Reshaping a nanobody interface against an FHA domain-containing protein

The target, an FHA domain-containing protein from Planctomycetota (possibly one domain of it): MADALDLWLRVESDEFAISFPRRFRGLVRLFPADRLIALDQLLLRSGVFVGAARACPLRLESLQTLVPQFVLRVDSKLRWRLMGFGGKVQHNRYELADHAIVLEIGDTITCGPYCLRVVVPPDPQQLLQELVEKTLPDNPGESEFTDSETDFLLNVR

The starting binder, a 121-residue nanobody: EVQLVESGGGLVQAGGFLRLSCELRGSFNEYGTTAWFRQAPGKEREFVAGMFKSPWYAEFVKGRFTISRDNAKSTVYLQMSSLKPEDTAIYFCARANIPFDDDSPSYYDYWGRGTQVTVSS

Predicted complex (target, then binder):
Amino acid sequence: MADALDLWLRVESDEFAISFPRRFRGLVRLFPADRLIALDQLLLRSGVFVGAARACPLRLESLQTLVPQFVLRVDSKLRWRLMGFGGKVQHNRYELADHAIVLEIGDTITCGPYCLRVVVPPDPQQLLQELVEKTLPDNPGESEFTDSETDFLLNVR
Amino acid sequence: EVQLVESGGGLVQAGGFLRLSCELRGSFNEYGTTAWFRQAPGKEREFVAGMFKSPWYAEFVKGRFTISRDNAKSTVYLQMSSLKPEDTAIYFCARANIPFDDDSPSYYDYWGRGTQVTVSS
Repeated sequence: MADALDLWLRVESDEFAISFPRRFRGLVRLFPADRLIALDQLLLRSGVFVGAARACPLRLESLQTLVPQFVLRVDSKLRWRLMGFGGKVQHNRYELADHAIVLEIGDTITCGPYCLRVVVPPDPQQLLQELVEKTLPDNPGESEFTDSETDFLLNVR
Repeated sequence: EVQLVESGGGLVQAGGFLRLSCELRGSFNEYGTTAWFRQAPGKEREFVAGMFKSPWYAEFVKGRFTISRDNAKSTVYLQMSSLKPEDTAIYFCARANIPFDDDSPSYYDYWGRGTQVTVSS
């Protein structure tokens, strides 16, 4: 892959109730038959919140809480980073520390019924079918929720 | 959206103490990161200390500075002790709306105007 900073995750758990808001189409890519998730480096530079809330760029729908559980990003030194929000998230079977962890190929992230492994980008010719559409609205009615992405990030008052 | 107001700079003798304050005003979320950077004349901004879930420090700090947070006042502090003339710089408070422990200025979205710290020998 020309963009070595795109993050590819294999879903190794049975659970695959995973989705993303439509506004992130092309930046979050799902390959259900391959059980792969690709996160674009541009999105990772802004941070990918992961949780069950509908506004999370990567939604793990079967989590028991709507509070974001962790964030994935690329840092200024071009490394993949993982940071938890006090949920029960594990890196390589150990609970996360209070600072961001550097992710390597082969590392696992465990959160509720999900296990995600960082993998080498697949050969494009080996990918089966990308899920390119999401049925839920990207921004489910601003009148039904607080303002956009800032309010999703649980604005501090 | 977020405004950062630094205070507490000034002139101090070597070996002295200062406490810098950074008040966050406006709308911000609890997952953000606040950091202190400094810039001496003719040099690039360099990271000093940061705070998201816990503090972290540049290597040159070596326990001399402590970053802390008062959530009730929406204020982040930099307690500086054992000050040296080489600590003389403009100190900037910076904020990003995502949690990370990054020391690059390019990842911070909001910046204060800075407060001058001058350490005389």

Residues are numbered sequentially along each chain, not by an antibody scheme. All structures and outcomes here are computed, and no experiment backs them.

The site combines a nonpolar patch on the target's strands (Phe49, Val71, Met83), extended by its loop residue Phe85, with two target arginines, Arg73 and Arg81. The binder's CDR3 rests Pro99 on the patch and meets the arginines with Asp102 and Asp101, respectively. CDR2 lies against target Met83 and Gly84, while CDR1 reaches target Phe85 and, near the C-terminus, target Leu154 and Asn155.

Each variant makes one or more swaps in the template, meaning the best binder so far. The first template is the starting nanobody.

1. Gly26→Thr, Lys53→Phe and Asp101→Glu are together predicted to be deleterious. In the template, Gly26 has no stable contact, Lys53 hydrogen-bonds to the backbone of target Gly84, and Asp101 forms a salt bridge with target Arg81. The variant cannot be placed reliably on the target, so its contacts are unknown. A phenyl ring cannot replace lysine as a hydrogen-bond donor, which may contribute. The swaps are dropped.

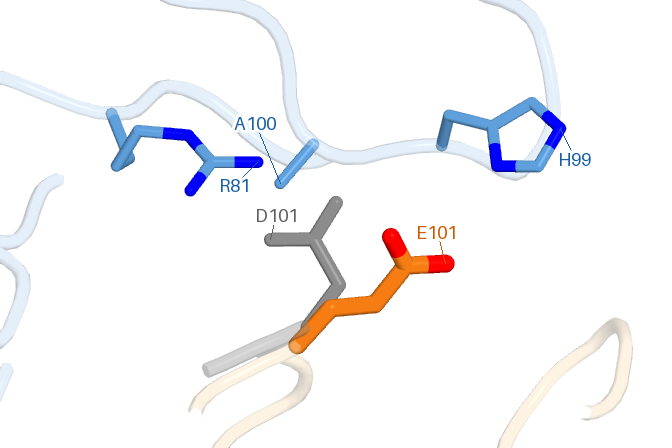
Asp101→Glu near target Arg81, His99 and Ala100, with the old side chain gray, the new one orange and target residues blue. In every panel, a dashed line is a polar contact in that particular model; the text counts only contacts that most of the models share.

2. The pairing of Tyr31→Leu with Ile98→Leu is predicted to be deleterious, so the template stands. Tyr31 in CDR1 rests against target Phe85, and Ile98 in CDR3 against target Ser46 and Phe49. No dependable pose emerges for the variant. Leucine is nonpolar too, so losing a ring or moving a branch point may spoil the fit.

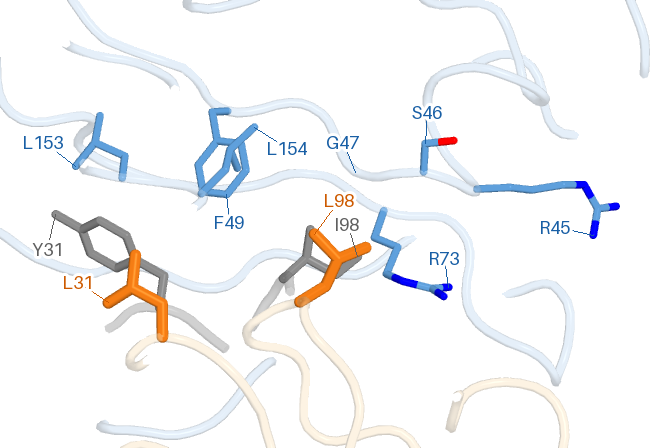
Ile98→Leu and Tyr31→Leu, with target residues including Ser46, Phe49 and Leu154.

3. A variant with Ser27→Lys, Phe52→Leu and Asp101→Ser is predicted to be deleterious and is discarded. Ser27 only grazes target Asn155, but Phe52 in CDR2 covers target Met83, and Asp101 pairs with target Arg81. A smaller nonpolar surface and a missing negative charge could each hurt, though the new pose is too uncertain to tell.

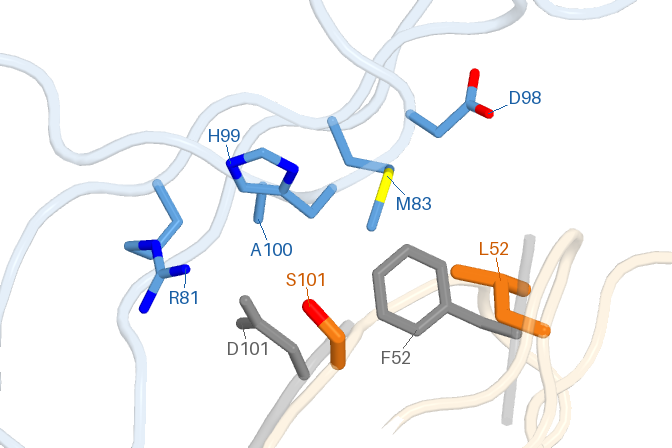
Asp101→Ser and Phe52→Leu beside target Arg81, Met83 and His99.

4. On its own, Tyr107→Pro is predicted to be deleterious. This CDR3 tyrosine hydrogen-bonds to target Arg45 and the backbone of target Asp75, and lies against target Asp75 and Ser76. The variant has no trustworthy pose. Proline offers little reach and restricts the backbone, so it may both remove contacts and distort the loop. The template keeps tyrosine.

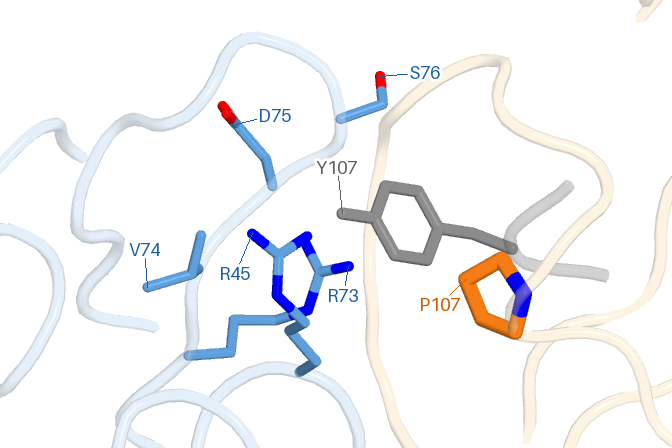
Tyr107→Pro with target Arg45, Asp75 and Ser76.

5. Combining Ser54→Ala with Phe100→Lys is predicted to be deleterious, and neither is kept. Ser54 in CDR2 hardly reaches target Asp98, whereas Phe100 in CDR3 leans on target Arg73. Lysine would bring a positive charge close to that arginine. Repulsion is a reasonable guess, but there is no reliable model of the complex to check it against.

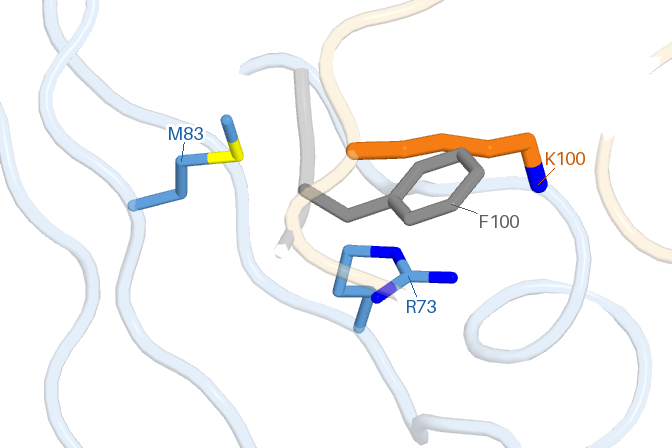
Phe100→Lys next to target Arg73 and Met83.

6. Ser27→Tyr and Asp102→His are jointly predicted to be deleterious. Ser27 is peripheral, but Asp102 forms a salt bridge with target Arg73 and hydrogen-bonds to the side chain and backbone of target Ser76. Histidine lacks the negative charge, and tyrosine adds bulk in CDR1; either might explain why the variant finds no clear position. The template is unchanged.

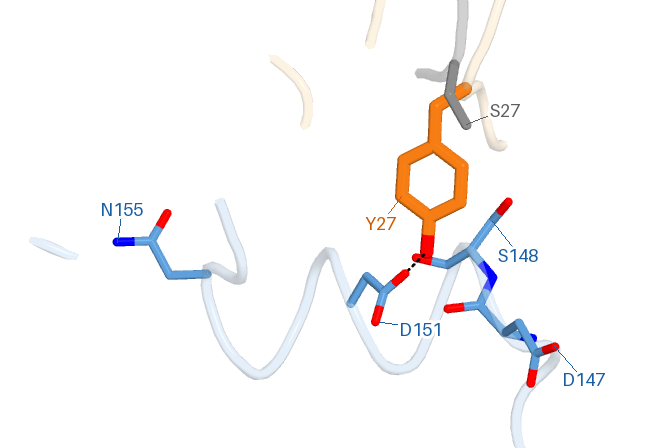
Ser27→Tyr near target Asp147, Ser148, Asp151 and Asn155.

7. Made together, Tyr31→Val, Phe100→Tyr and Ser104→Asn are predicted to be deleterious and are set aside. They remove the ring that meets target Phe85, add a hydroxyl to the ring on target Arg73, and enlarge a residue that just brushes target Ser76. With the resulting pose unresolved, these effects cannot be separated.

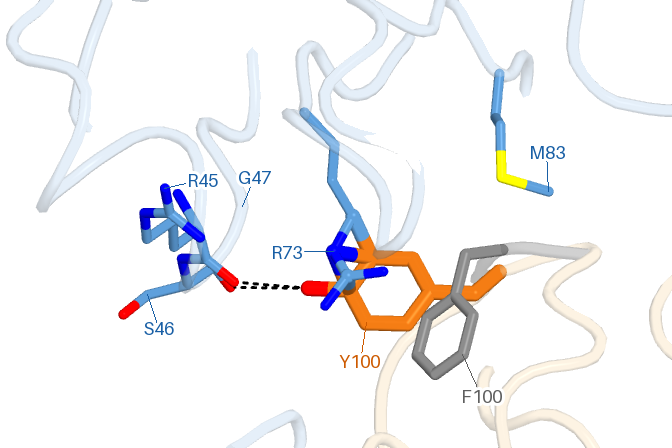
Phe100→Tyr with target Arg45, Ser46, Arg73 and Met83.

8. The CDR1 pair Phe28→Leu and Tyr31→Thr is predicted to be deleterious. Phe28 makes only glancing contact with target Asn155 and Arg157, while Tyr31 sits against target Phe85. Threonine may be too short to fill that space, although the variant's placement is uncertain. Both swaps are rejected.

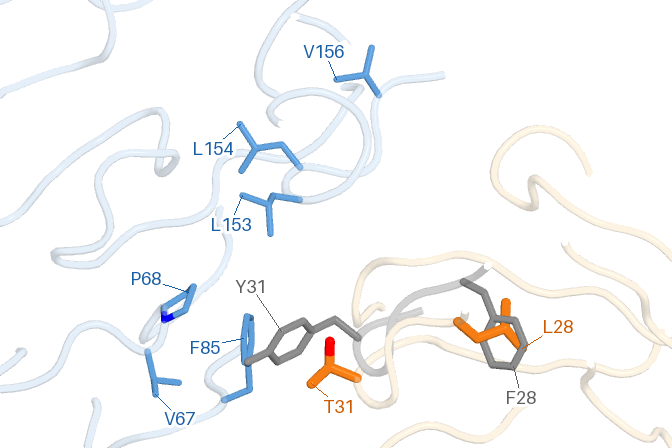
Tyr31→Thr and Phe28→Leu among target Phe85, Leu153, Leu154 and Val156.

9. The set Phe28→Ile, Tyr31→Phe and Ile98→Gly is predicted to be deleterious, leaving the template as it is. Phe28 is marginal to the interface, and position 31 keeps a ring that could meet target Phe85. Glycine, however, deletes the side chain touching target Ser46 and Phe49 and may loosen CDR3. That makes it a plausible culprit, with no credible pose to confirm it.

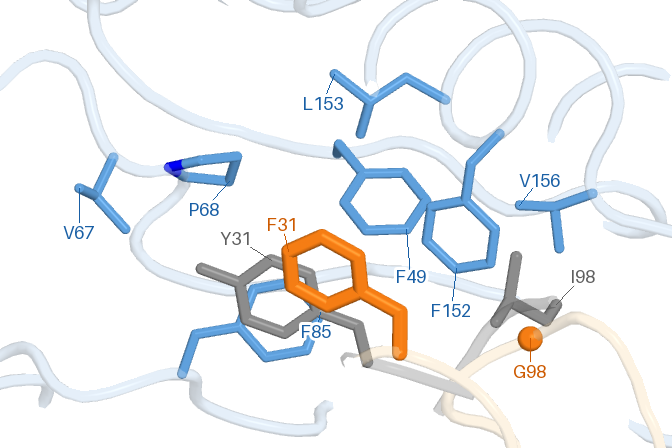
Tyr31→Phe and Ile98→Gly with target Phe49, Phe85, Phe152 and Val156.

10. Phe28→Ile, Phe100→Met and Asp101→Glu are together predicted to be beneficial. Ile28 has no lasting contact, and Met100 takes over the packing against target Arg73. Glu101 keeps the salt bridge to target Arg81, adds packing against target Met83, His99 and Ala100, and hydrogen-bonds to that histidine, which binder Ser54 now touches too. Glutamate's extra methylene seems to provide useful reach, but the same swap appears in unsuccessful variant 1, so its companions matter. This variant becomes the template.

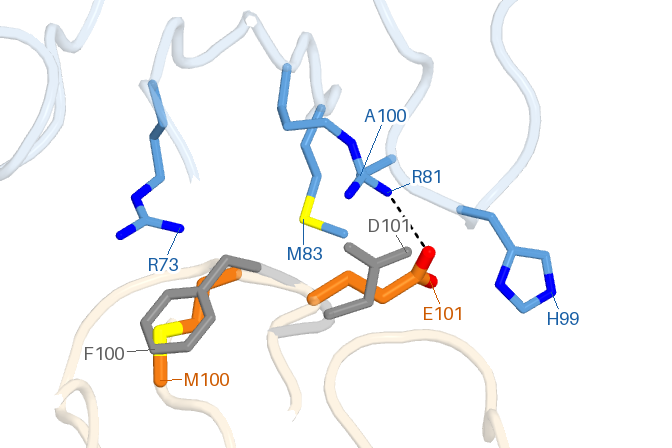
Asp101→Glu and Phe100→Met with target Arg73, Arg81, Met83 and His99.

11. Adding Ser27→Ile, Asn29→Val and Ile98→Met is predicted to be beneficial, and all three are carried forward. Position 27 has no stable contact before or after, and position 29 gives up target Asn155. Ile98, which in this template touches target Val156, gives way to a methionine lying against target Gly47, Phe49 and Val71. The longer, flexible chain probably suits the nonpolar patch, though its effect is not isolated.

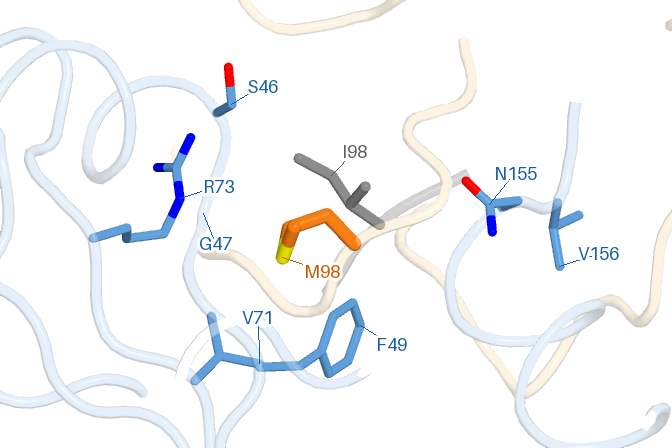
Ile98→Met beside target Gly47, Phe49, Val71 and Val156.

12. The single swap Lys53→Arg is predicted to be deleterious. Both side chains lie against target Phe85 and Asp98, but arginine loses the hydrogen bond to the backbone of target Phe85. Binder Tyr31, Met98 and Tyr107 also lose their packing against target Phe85, Val71 and Asp75, respectively. Since the charge is conserved, the bulkier guanidinium group may be unsettling the fit. Lysine stays.

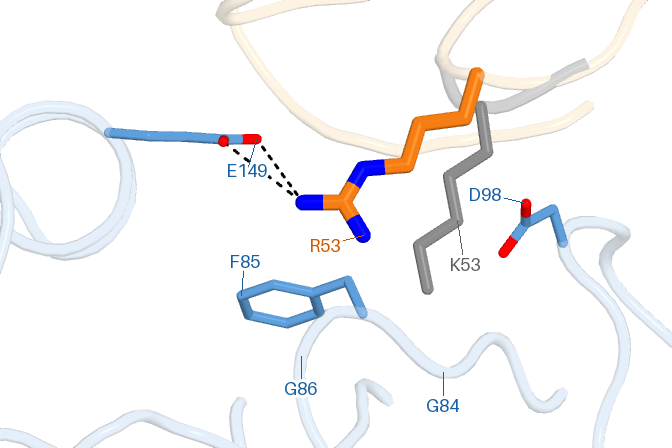
Lys53→Arg near target Gly84, Phe85 and Asp98.

13. With Ser54→Asp, Asp103→Thr and Tyr110→Val, the change is predicted to be strongly deleterious. In the template, Ser54 touches target His99, Asp103 skims target Ser76, and Tyr110 has no regular contact. The variant yields no convincing pose. Asp54 might be repelled by nearby target Asp98, and the other swaps might alter the shape of CDR3. None is retained.

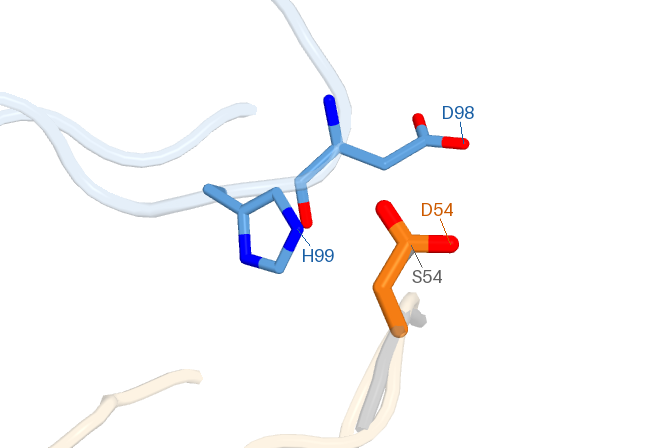
Ser54→Asp, with the variant laid onto the template's pose, near target Asp98 and His99.

14. Asn97→Gln with Tyr107→Leu is predicted to be beneficial, giving a new template. Position 97 trades a faint contact with target Phe49 for faint ones with target Leu154 and Asn155. Tyr107 lies against target Arg73, Asp75 and Ser76 and hydrogen-bonds to the backbone of target Val74, whereas Leu107 only grazes the arginine and serine. Binder Ser54 gains target Asp98, and binder Pro99 loses target Met83. These contacts do not explain the improvement.

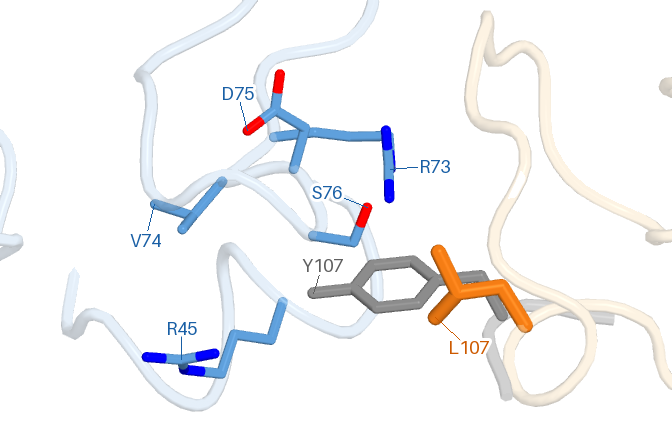
Tyr107→Leu with target Arg73, Val74, Asp75 and Ser76.

15. Glu101→Asp, which restores the starting residue, is predicted to be strongly deleterious. Aspartate forms a salt bridge with target Arg81 and keeps a hydrogen bond to the backbone of target Ala100. However, it loses glutamate's packing against target Met83, His99 and Ala100, and the hydrogen bond to that histidine. Binder Pro99 regains target Met83, while binder Met98 leaves target Gly47. This isolated swap suggests that reach matters more here than the salt bridge. The template keeps glutamate.

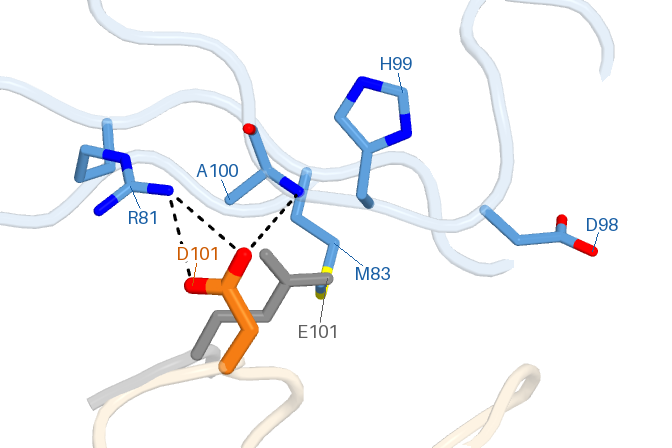
Glu101→Asp among target Arg81, Met83, His99 and Ala100.

16. By itself, Ala96→Asp is predicted to be beneficial and joins the template. The CDR3 alanine has no stable contact, whereas aspartate forms a salt bridge with target Arg73, replacing the one from binder Asp102. Binder Lys53 gains target Met83 as Glu101 loses it, Met100 reaches target Val71, and the Gln97 backbone hydrogen-bonds to target Asn155. Holding the arginine from position 96 may seat the whole loop better.

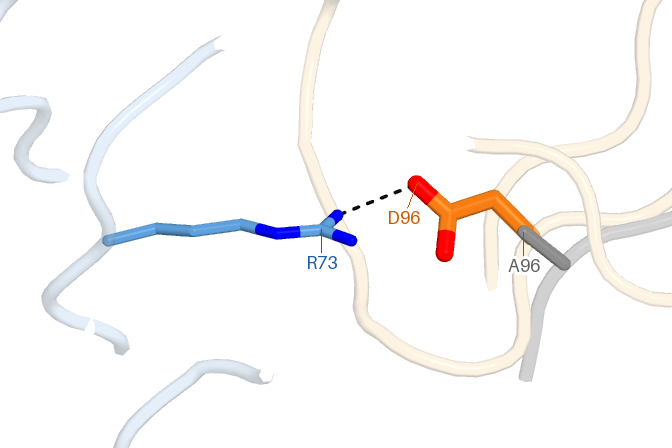
Ala96→Asp next to target Arg73.

17. The combination of Asp96→Ile, Glu101→Gln and Ser104→Asp is predicted to be strongly deleterious and is dropped. The variant cannot be positioned with confidence. Isoleucine cannot keep the salt bridge to target Arg73, and glutamine neutralizes a residue that hydrogen-bonds to target Arg81, His99 and Ala100. Ser104 hardly meets target Ser76, so an acid there probably cannot make up for those removed.

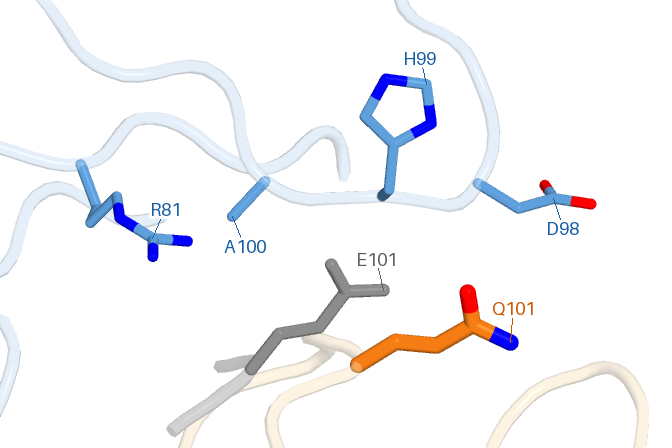
Glu101→Gln with target Arg81, Asp98, His99 and Ala100.

18. Together, Arg95→His and Gln97→Asn are predicted to be strongly deleterious, so the template holds. Arg95 and Gln97 both hydrogen-bond to target Asn155; His95 makes no stable contact, and Asn97 merely brushes target Phe152 and Leu153. The pose shifts, separating binder Ile27, Tyr31 and Lys53 from target Arg157, Phe152 and Met83, respectively. New packing, such as Met100 against target Asp75, does not compensate. The shorter side chains seem unable to hold the target's C-terminal stretch.

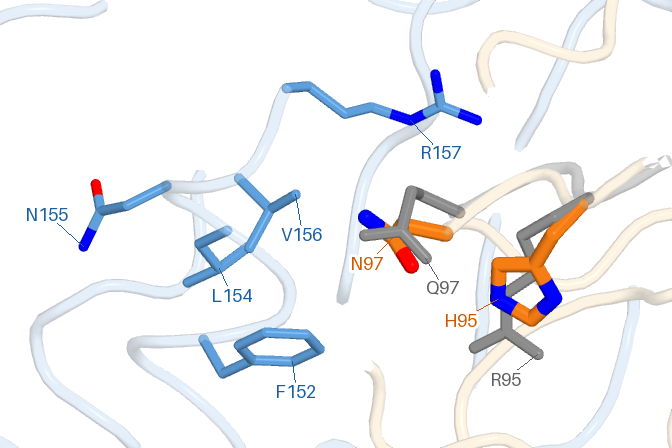
Gln97→Asn and Arg95→His near target Phe152, Asn155 and Arg157.

The best design overall is variant 16, whose predicted interface is confident and far better than the starting one. It carries Ser27→Ile, Phe28→Ile, Asn29→Val, Ala96→Asp, Asn97→Gln, Ile98→Met, Phe100→Met, Asp101→Glu and Tyr107→Leu.

Its sequence: EVQLVESGGGLVQAGGFLRLSCELRGIIVEYGTTAWFRQAPGKEREFVAGMFKSPWYAEFVKGRFTISRDNAKSTVYLQMSSLKPEDTAIYFCARDQMPMEDDSPSLYDYWGRGTQVTVSS

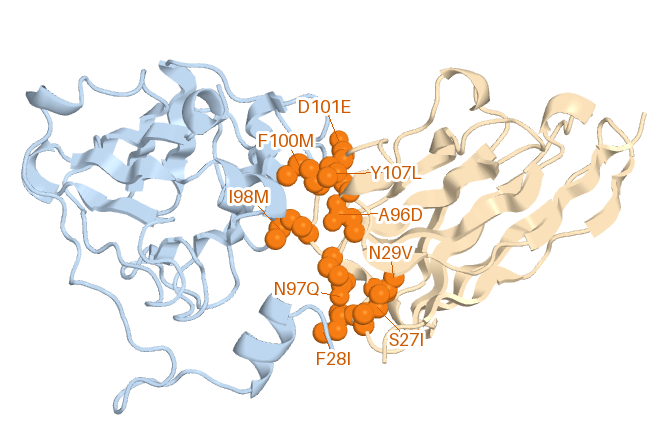
The whole final complex, with the target pale blue, the binder pale orange and side chains that differ from the start as orange spheres.

Against this target, the predictions favor a CDR3 with a nonpolar center flanked by well-placed acids. Single swaps give the clearest support: aspartate at 96 to pair with target Arg73, and glutamate at 101, long enough to pack against target His99 and Ala100. Between them, binder Met98, Pro99 and Met100 cover the patch of target Phe49, Val71, Met83 and Phe85, although both methionines arrive alongside other swaps. Long polar side chains, Arg95 and Gln97, hydrogen-bond to target Asn155, and Asp102 does the same with target Ser76, despite lying near the like charge of target Asp75.

Outside CDR3, the predictions favor lysine at 53, bonding to the backbone of target Gly84 and Phe85. More tentatively, they favor the aromatic Tyr31 and Phe52 against target Phe85; every variant replacing either fares worse, but each has other swaps too.

The predictions argue against shortening Glu101, putting arginine at 53 or putting proline at 107, where leucine is tolerated. On the weaker evidence of combined swaps, they also disfavor removing the acids at 96, 101 and 102, shortening residues 95 and 97, and placing a positive charge beside target Arg73 or a negative one beside target Asp98.